User: A tryptophan on my target, trans-resveratrol di-O-methyltransferase from Lamiales, meets a cluster of aromatic rings on a 68-residue minibinder.

Target: MSLSSIGIQSTQELLDAQSHVWNHLFNFINSMSMKCVIQLGIPDIIHKHGKPMTLSELTHSLRLTAAKSRSLERLMRIMIHSKFFINVKISQVDETEGYWLTPASHLLLRDEPLSVRPFALAMLDPTLTDPWHHVSEWFKTDGDPTPFVSTHGRTLWEHAGQDPRLNGLFNEGMASDARLAATGY

Starting binder: SDLKEFIRIVLDYARLMYGPEFAYFLLQYFRRRLNALGVDLDLSDLEDEYGDEEFAESVPPDFRRFLQ

Modelled complex:
């Protein structure tokens, strides 16, 4: 069935459809870039710095090479677009800018009482995300109750019971909410 | 609301990928999280669909404290 046979009759209609497909295709960037900055500890590093942090300062704090500093700049541009960080002027006299936190990246701090950091790491662990690569096969194959079982050979709870790393990750992911509930907010 | 529909989609994903037991567990996470944030959102329809207490028994002992 051609595009014109389903009523797409303008360049704008086609662009809207293309943009919809691109948005779904590239949505994984949002999750994975957030996971990366969490794993690098970037929110905590900027918070400890206590003021807007330049690319050079962040590069040195992460002990990255000059080549990786250019890649870091691209990662931070993605994260600024997704509103986890902002660029702010460090001085009105020169054009130097630094990275700073938003309320969203404050929720990624290790020491924030409302932190989502452990939950984000748990839910984005490859153990949980890898089954997506097998969902289409799972629909066409009988026997396994979930794509997770098709991928790992056991249920999620059985797997967590056999993997101390995953067990610990889930406990930390859920415990942040339990600590908040116990403290009353 | 957009937030409740988002939560529903996440619970649908959890049930699809990991089973109704983990969807039940994540519903409890969202309830506790919204309470911790001071957000009053009516989740009763999600509790009807995903909140079957029979699944509480499937949660391993190590994680049962999170069902309160």
């Amino acid at each position: 069935m051609s595009l014109s046979s389903i009523g797409i009759q303008s360049t704008q209609e086609l662009l809207d459809a293309q943009s919809h497909v691109w948005n779904h295709l590239f949505n994984f960037i949002n999750s994975m870039s957030m996971k990366c900055v969490i794993q690098l500890g970037i929110p905590d590093i900027i918070h400890k710095h206590g003021k807007p942090m330049t690319l050079s300062e962040l590069t040195h704090s992460l002990r990255l090479t000059a080549a990786k500093s250019r890649s870091l700049e691209r990662l931070m541009r993605i994260m600024i677009h997704s509103k986890f960080f902002i660029n702010v002027k460090i001085s009105q006299v020169d054009e130097t800018e630094g990275y700073w936190l938003t309320p969203a990246s404050h929720l990624l701090l290790r020491d924030e009482p409302l932190s989502v950091r452990p939950f984000a790491l748990a839910m984005l662990d490859p153990t949980l995300t890898d089954p997506w690569h097998h969902v289409s096969e799972w629909f066409k194959t009988d026997g396994d109750p979930t794509p997770f079982v098709s991928t790992h050979g056991r249920t999620l709870w059985e797997h967590a019971g056999q993997d101390p790393r995953l067990n610990g990750l889930f406990n930390e992911g859920m415990a942040s909410d339990a600590r908040l509930a116990a403290t009353g907010y | 609301s957009d937030l409740k529909e988002f939560i529903r989609i996440v619970l649908d994903y959890a049930r699809l990928m990991y089973g109704p037991e983990f969807a039940y567990f994540l519903l409890q996470y969202f309830r506790r999280r919204l309470n911790a944030l001071g957000v009053d959102l009516d989740l009763s329809d999600l509790e009807d669909e995903y909140g079957d207490e029979e699944f509480a028994e499937s949660v391993p002992p190590d994680f049962r404290r999170f069902l309160q």

How do they fit together?

Reply: That tryptophan is Trp157, on a largely helical, hydrophobic surface covered by binder helices 1, 2 and 5. Residues numbered above 100 here are the target's, and the rest are the binder's. All structures and outcomes are computed predictions, untested by experiment. Each mutant is built on and compared with the best design so far, the reference.

User: What about methionine 17 to phenylalanine, phenylalanine 25 to asparagine and tyrosine 29 to phenylalanine?

Reply: Met17, in helix 1, nestles among Pro131, Trp132, Val135 and Pro147. In helix 2, Phe25 meets Trp157 and Met174, and Tyr29 touches Phe119, Met174 and Asp177. This mutant scores below the reference. Phe17 keeps its neighbours, but Phe29 loses Asp177 and Asn25 hardly reaches its partners, so helix 2 may bear the cost.

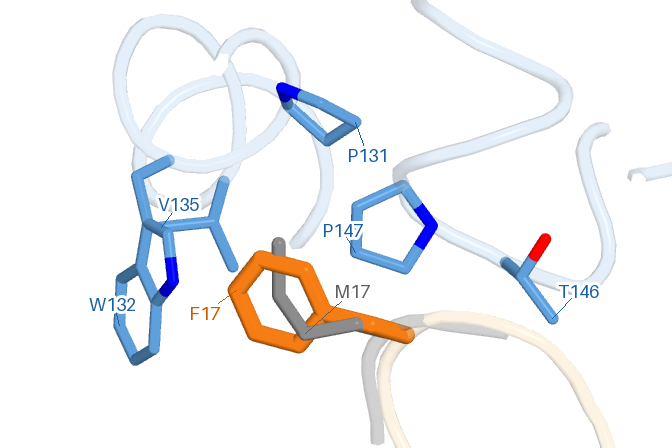
Methionine 17 to phenylalanine near Trp132 and Val135, with the old side chain gray, the new orange and target residues blue. Throughout, dashed lines are the polar contacts of just the one model drawn; a bond that most other predictions lack is treated as absent in the text.

User: Tyrosine 13 to leucine, tyrosine 29 to valine and alanine 36 to phenylalanine?

Reply: Tyr13 rests on Trp132, Tyr29 spans Phe119 and Met174, and Ala36 grazes Leu114 and Leu180. The combination is predicted to diminish binding. Leu13 keeps Trp132 and Phe36 adds packing, but Val29 loses Met174, so it may be too short.

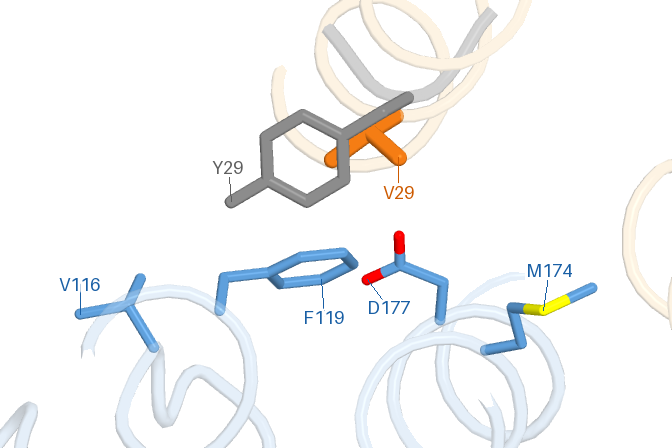
Tyrosine 29 to valine, beside Phe119, Met174 and Asp177.

User: Tyrosine 18 to lysine, phenylalanine 22 to alanine and phenylalanine 25 to leucine?

Reply: Tyr18 hydrogen-bonds to the Leu128 backbone and touches Phe148 and Leu156, while both phenylalanines meet Trp157. By the model, this mutant is less likely to bind. Lys18 and Ala22 make little contact and Leu25 loses Met174, probably hollowing out the hydrophobic interface.

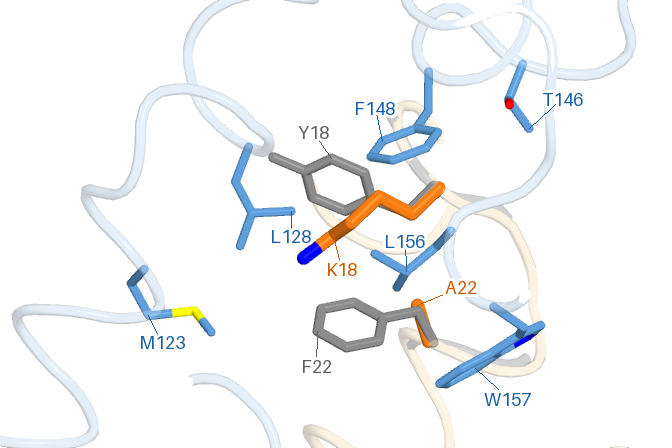
Tyrosine 18 to lysine and phenylalanine 22 to alanine, near Leu128, Leu156 and Trp157.

User: How about tyrosine 13 to leucine, arginine 33 to tyrosine and phenylalanine 66 to tyrosine?

Reply: Tyr13 touches Trp132, Arg33 bonds to the Leu114 backbone and salt-bridges Asp177, and Phe66, in helix 5, covers Met174, Ala175 and Ala178. The swaps are predicted to be harmless, but are not kept. Leu13 only grazes Trp132, and Tyr66 preserves the packing. Tyr33 retains the backbone bond and meets Val116, perhaps offsetting the lost salt bridge.

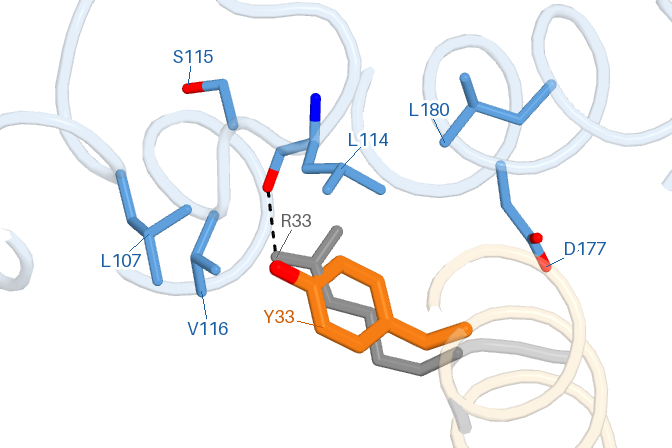
Arginine 33 to tyrosine, near Leu114, Val116 and Asp177.

User: Tyrosine 18 to leucine with tyrosine 29 to phenylalanine?

Reply: Tyr18 bonds to Leu128, and Tyr29 reaches Asp177. The pair is predicted to be harmful. Hydrophobic packing survives but both those interactions vanish, suggesting that at least one hydroxyl matters.

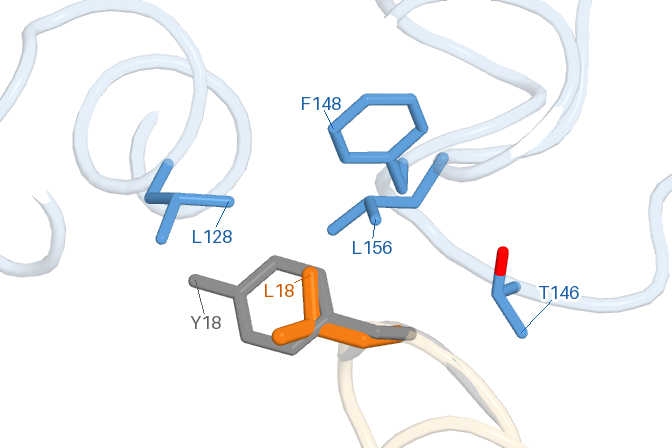
Tyrosine 18 to leucine, beside Leu128, Phe148 and Leu156.

User: Phenylalanine 22 to valine, phenylalanine 25 to glutamine and arginine 32 to asparagine?

Reply: Both rings lie against Trp157, while Arg32 makes little contact. This scores below the reference. Val22 loses Met123 and Gln25 loses Met174, so large rings seem better at bridging from Trp157 to those methionines.

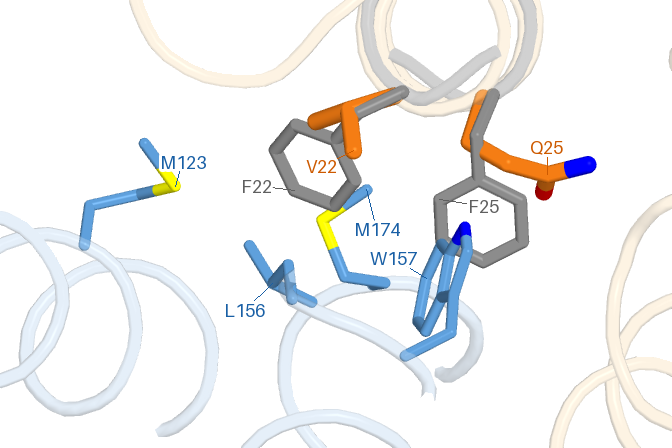
Phenylalanine 22 to valine and phenylalanine 25 to glutamine, near Met123, Trp157 and Met174.

User: And alanine 36 to leucine with arginine 65 to lysine?

Reply: Ala36 skims Leu180, and Arg65 hydrogen-bonds to Asn171. The mutant scores about level with the reference, which stays. Leu36 gains packing around Leu180 while Lys65 drops the bond; the effects may be small or may cancel.

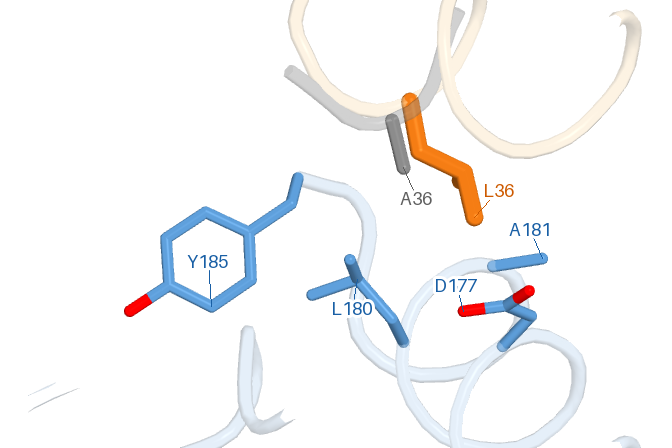
Alanine 36 to leucine, beside Asp177, Leu180 and Ala181.

User: Phenylalanine 25 to asparagine, arginine 33 to glutamate and alanine 36 to valine?

Reply: Phe25 meets Trp157, Arg33 links Leu114 and Asp177, and Ala36 is near Leu180. Binding is predicted to diminish. Glu33 and Val36 both engage Arg179, but that apparently cannot replace the ring against Trp157 and the arginine's bonds.

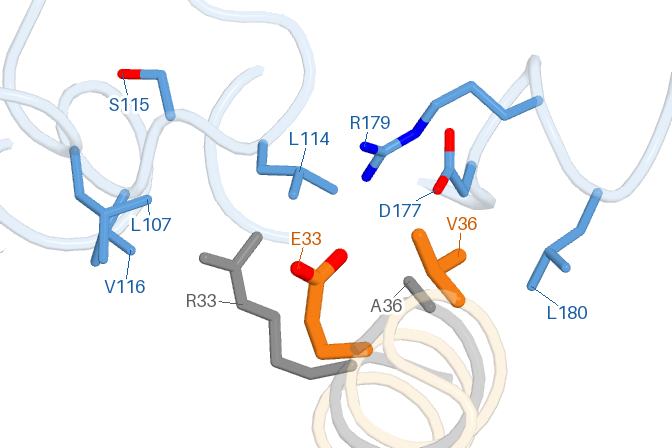
Arginine 33 to glutamate and alanine 36 to valine, near Leu114, Asp177 and Arg179.

User: Tyrosine 13 to leucine with phenylalanine 66 to methionine?

Reply: Tyr13 leans on Trp132, and Phe66 on Met174 and nearby alanines. Predicted binding is about the same, so the reference stands. Leu13 holds Trp132 and Met66 touches Asn171 and Met174, suggesting neither ring is essential.

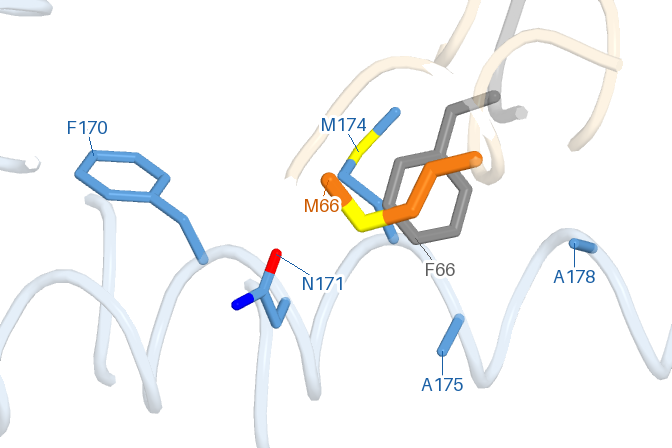
Phenylalanine 66 to methionine, beside Asn171 and Met174.

User: What of methionine 17 to isoleucine, phenylalanine 63 to isoleucine and phenylalanine 66 to lysine?

Reply: Met17 sits by Trp132 and Val135, Phe63 by Trp157 and Phe170, and Phe66 by Met174. This mutant is predicted to boost binding and becomes the reference. Those contacts persist, while Lys66 hydrogen-bonds to Asn171 in place of Arg65, and Tyr18 gains a bond to Trp132. These bonds may help, though no swap can be credited alone.

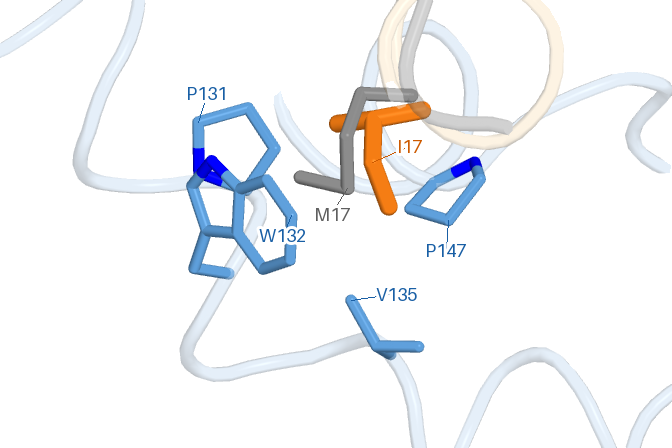
Methionine 17 to isoleucine, near Trp132 and Val135.

User: Phenylalanine 25 to tyrosine with arginine 32 to lysine?

Reply: Phe25 now touches Trp157, Phe170 and Met174, and Arg32 bonds to the Met174 backbone. The pair is predicted to be helpful and is carried forward. Tyr25 keeps its packing and adds a hydrogen bond to the Phe170 backbone. Lys32 bonds to the Ala175 backbone and salt-bridges Asp177. Adding polar bonds without sacrificing the ring probably explains the gain.

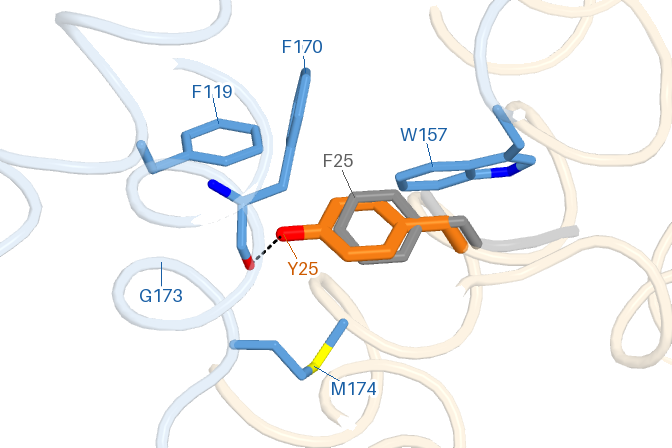
Phenylalanine 25 to tyrosine, among Trp157, Phe170 and Met174.

User: Isoleucine 17 to leucine, leucine 26 to arginine and valine 59 to tyrosine?

Reply: Ile17 contacts Trp132 and Val135, Leu26 meets Phe119, and Val59, in a loop, meets Trp157. The mutant scores far below the reference. Leu17 and Tyr59 keep those partners, but Arg26 loses Phe119, and Tyr18 loses its Trp132 bond. A charge beside hydrophobic Met123 and Leu128 is a plausible cause.

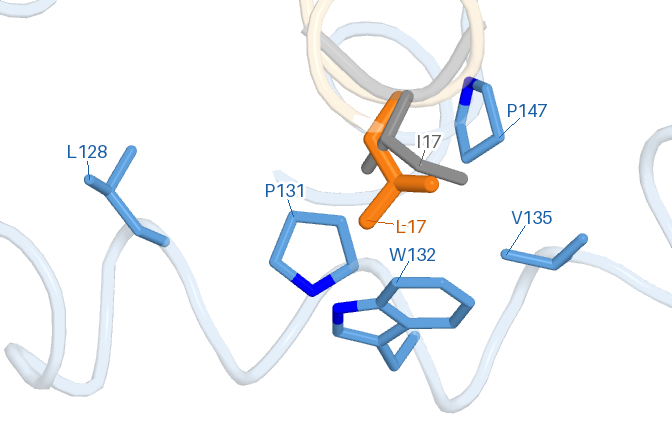
Isoleucine 17 to leucine, near Pro131, Trp132 and Val135.

User: Leucine 26 to phenylalanine with arginine 33 to lysine?

Reply: Leu26 touches Phe119, and Arg33 rests against Leu114, bonding to its backbone. The model finds this mutant less likely to bind. Phe26 adds Met123 and Lys33 adds a bond to Ser115, while some packing on Leu114 and Leu128 disappears. The contacts offer no clear explanation.

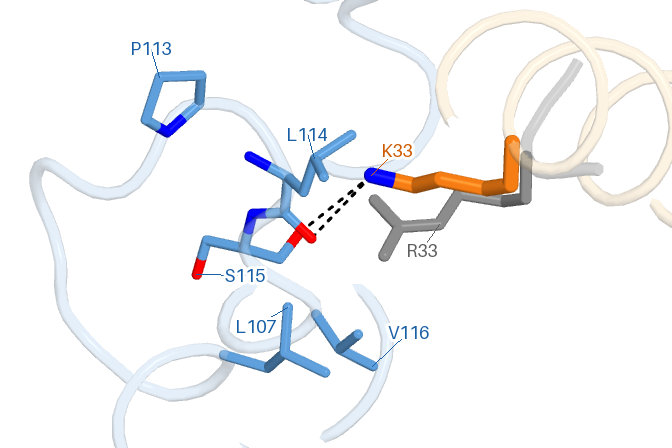
Arginine 33 to lysine, beside Leu114 and Ser115.

User: Serine 58 to alanine with aspartate 62 to asparagine?

Reply: Ser58 brushes Trp157, and Asp62 hydrogen-bonds to Asn167 and Asn171. The pair is predicted to be harmless, and the reference stays. Ala58 remains peripheral and Asn62 keeps only Asn167, so the other bond appears dispensable.

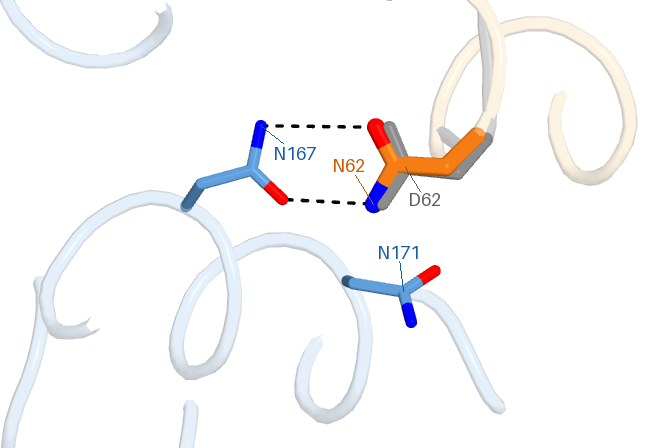
Aspartate 62 to asparagine, near Asn167 and Asn171.

User: Glutamine 28 to histidine with leucine 37 to valine?

Reply: Gln28 scarcely reaches Met174, and Leu37 now just grazes Leu114. The mutant is about as likely to bind, by the model, and is not kept. His28 stays marginal and Val37 meets Tyr185, seemingly to little effect.

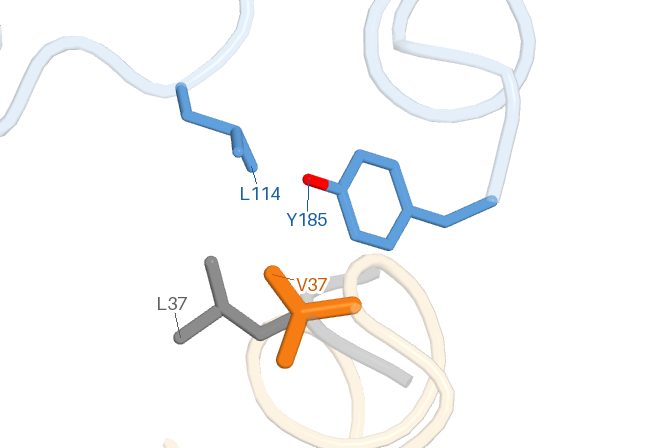
Leucine 37 to valine, near Leu114 and Tyr185.

User: Tyrosine 13 to alanine, glutamine 28 to histidine and glutamine 68 to histidine?

Reply: Tyr13 lies on Trp132, while the glutamines skim Met174 and Asp177, respectively. This mutant scores above the reference and replaces it. All three new residues hardly meet the target, so the contacts do not explain the gain.

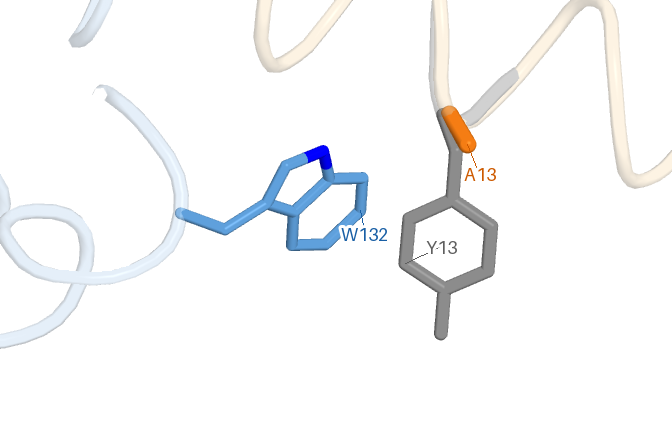
Tyrosine 13 to alanine, beside Trp132.

User: Proline 60 to phenylalanine with lysine 66 to glutamine?

Reply: Pro60, in the loop before helix 5, touches Trp157 and Asn167, and Lys66 bonds to Asn171. The pair is predicted to diminish binding greatly. The binder shifts, neither new residue holds a stable contact, and Lys32 loses its salt bridge. Proline's rigidity, lysine's bonds or both may help position the binder.

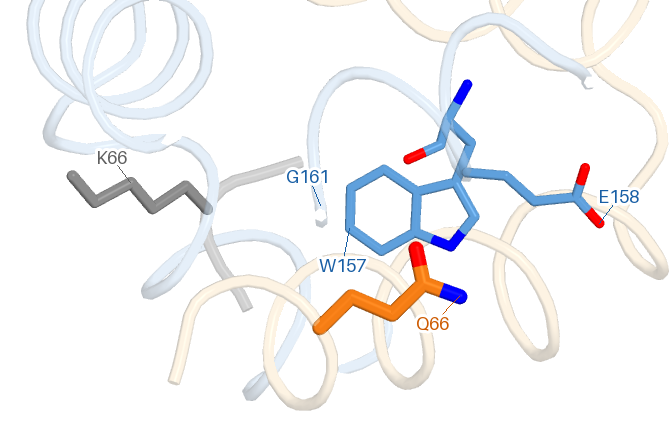
Lysine 66 to glutamine, with the old binder overlaid on the new pose and Trp157, Glu158 and Gly161 drawn.

User: Which design comes out best?

Reply: The one carrying Ala13, Ile17, Tyr25, His28, Lys32, Ile63, Lys66 and His68. It scores far above the start, with a confidently predicted interface.

Final binder: SDLKEFIRIVLDAARLIYGPEFAYYLLHYFRKRLNALGVDLDLSDLEDEYGDEEFAESVPPDIRRKLH

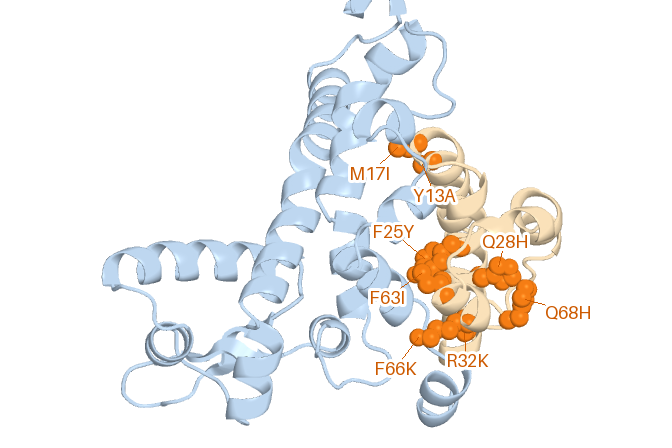
The final complex, with the target pale blue, the binder pale orange and changed side chains as orange spheres.

User: What does this target want from a binder?

Reply: The predictions favor hydrophobic cover around Trp157, from rings at 22 and 25, proline at 60 and isoleucine at 63. Beyond that, they favor isoleucine at 17 against Trp132, and Leu26 and Tyr29 against Phe119. Tyrosines at 18 and 25 combine packing with bonds to the target backbone, lysines at 32 and 66 reach Asp177 and Asn171, and Arg33 holds Leu114. Positions 13 and 66 need no ring.

Since the swaps come in groups, individual roles are inferred. Still, the predictions argue against shrinking 18, 22, 25 or 29, putting a charge at 26 or an acid at 33, and replacing Pro60 and Lys66 together.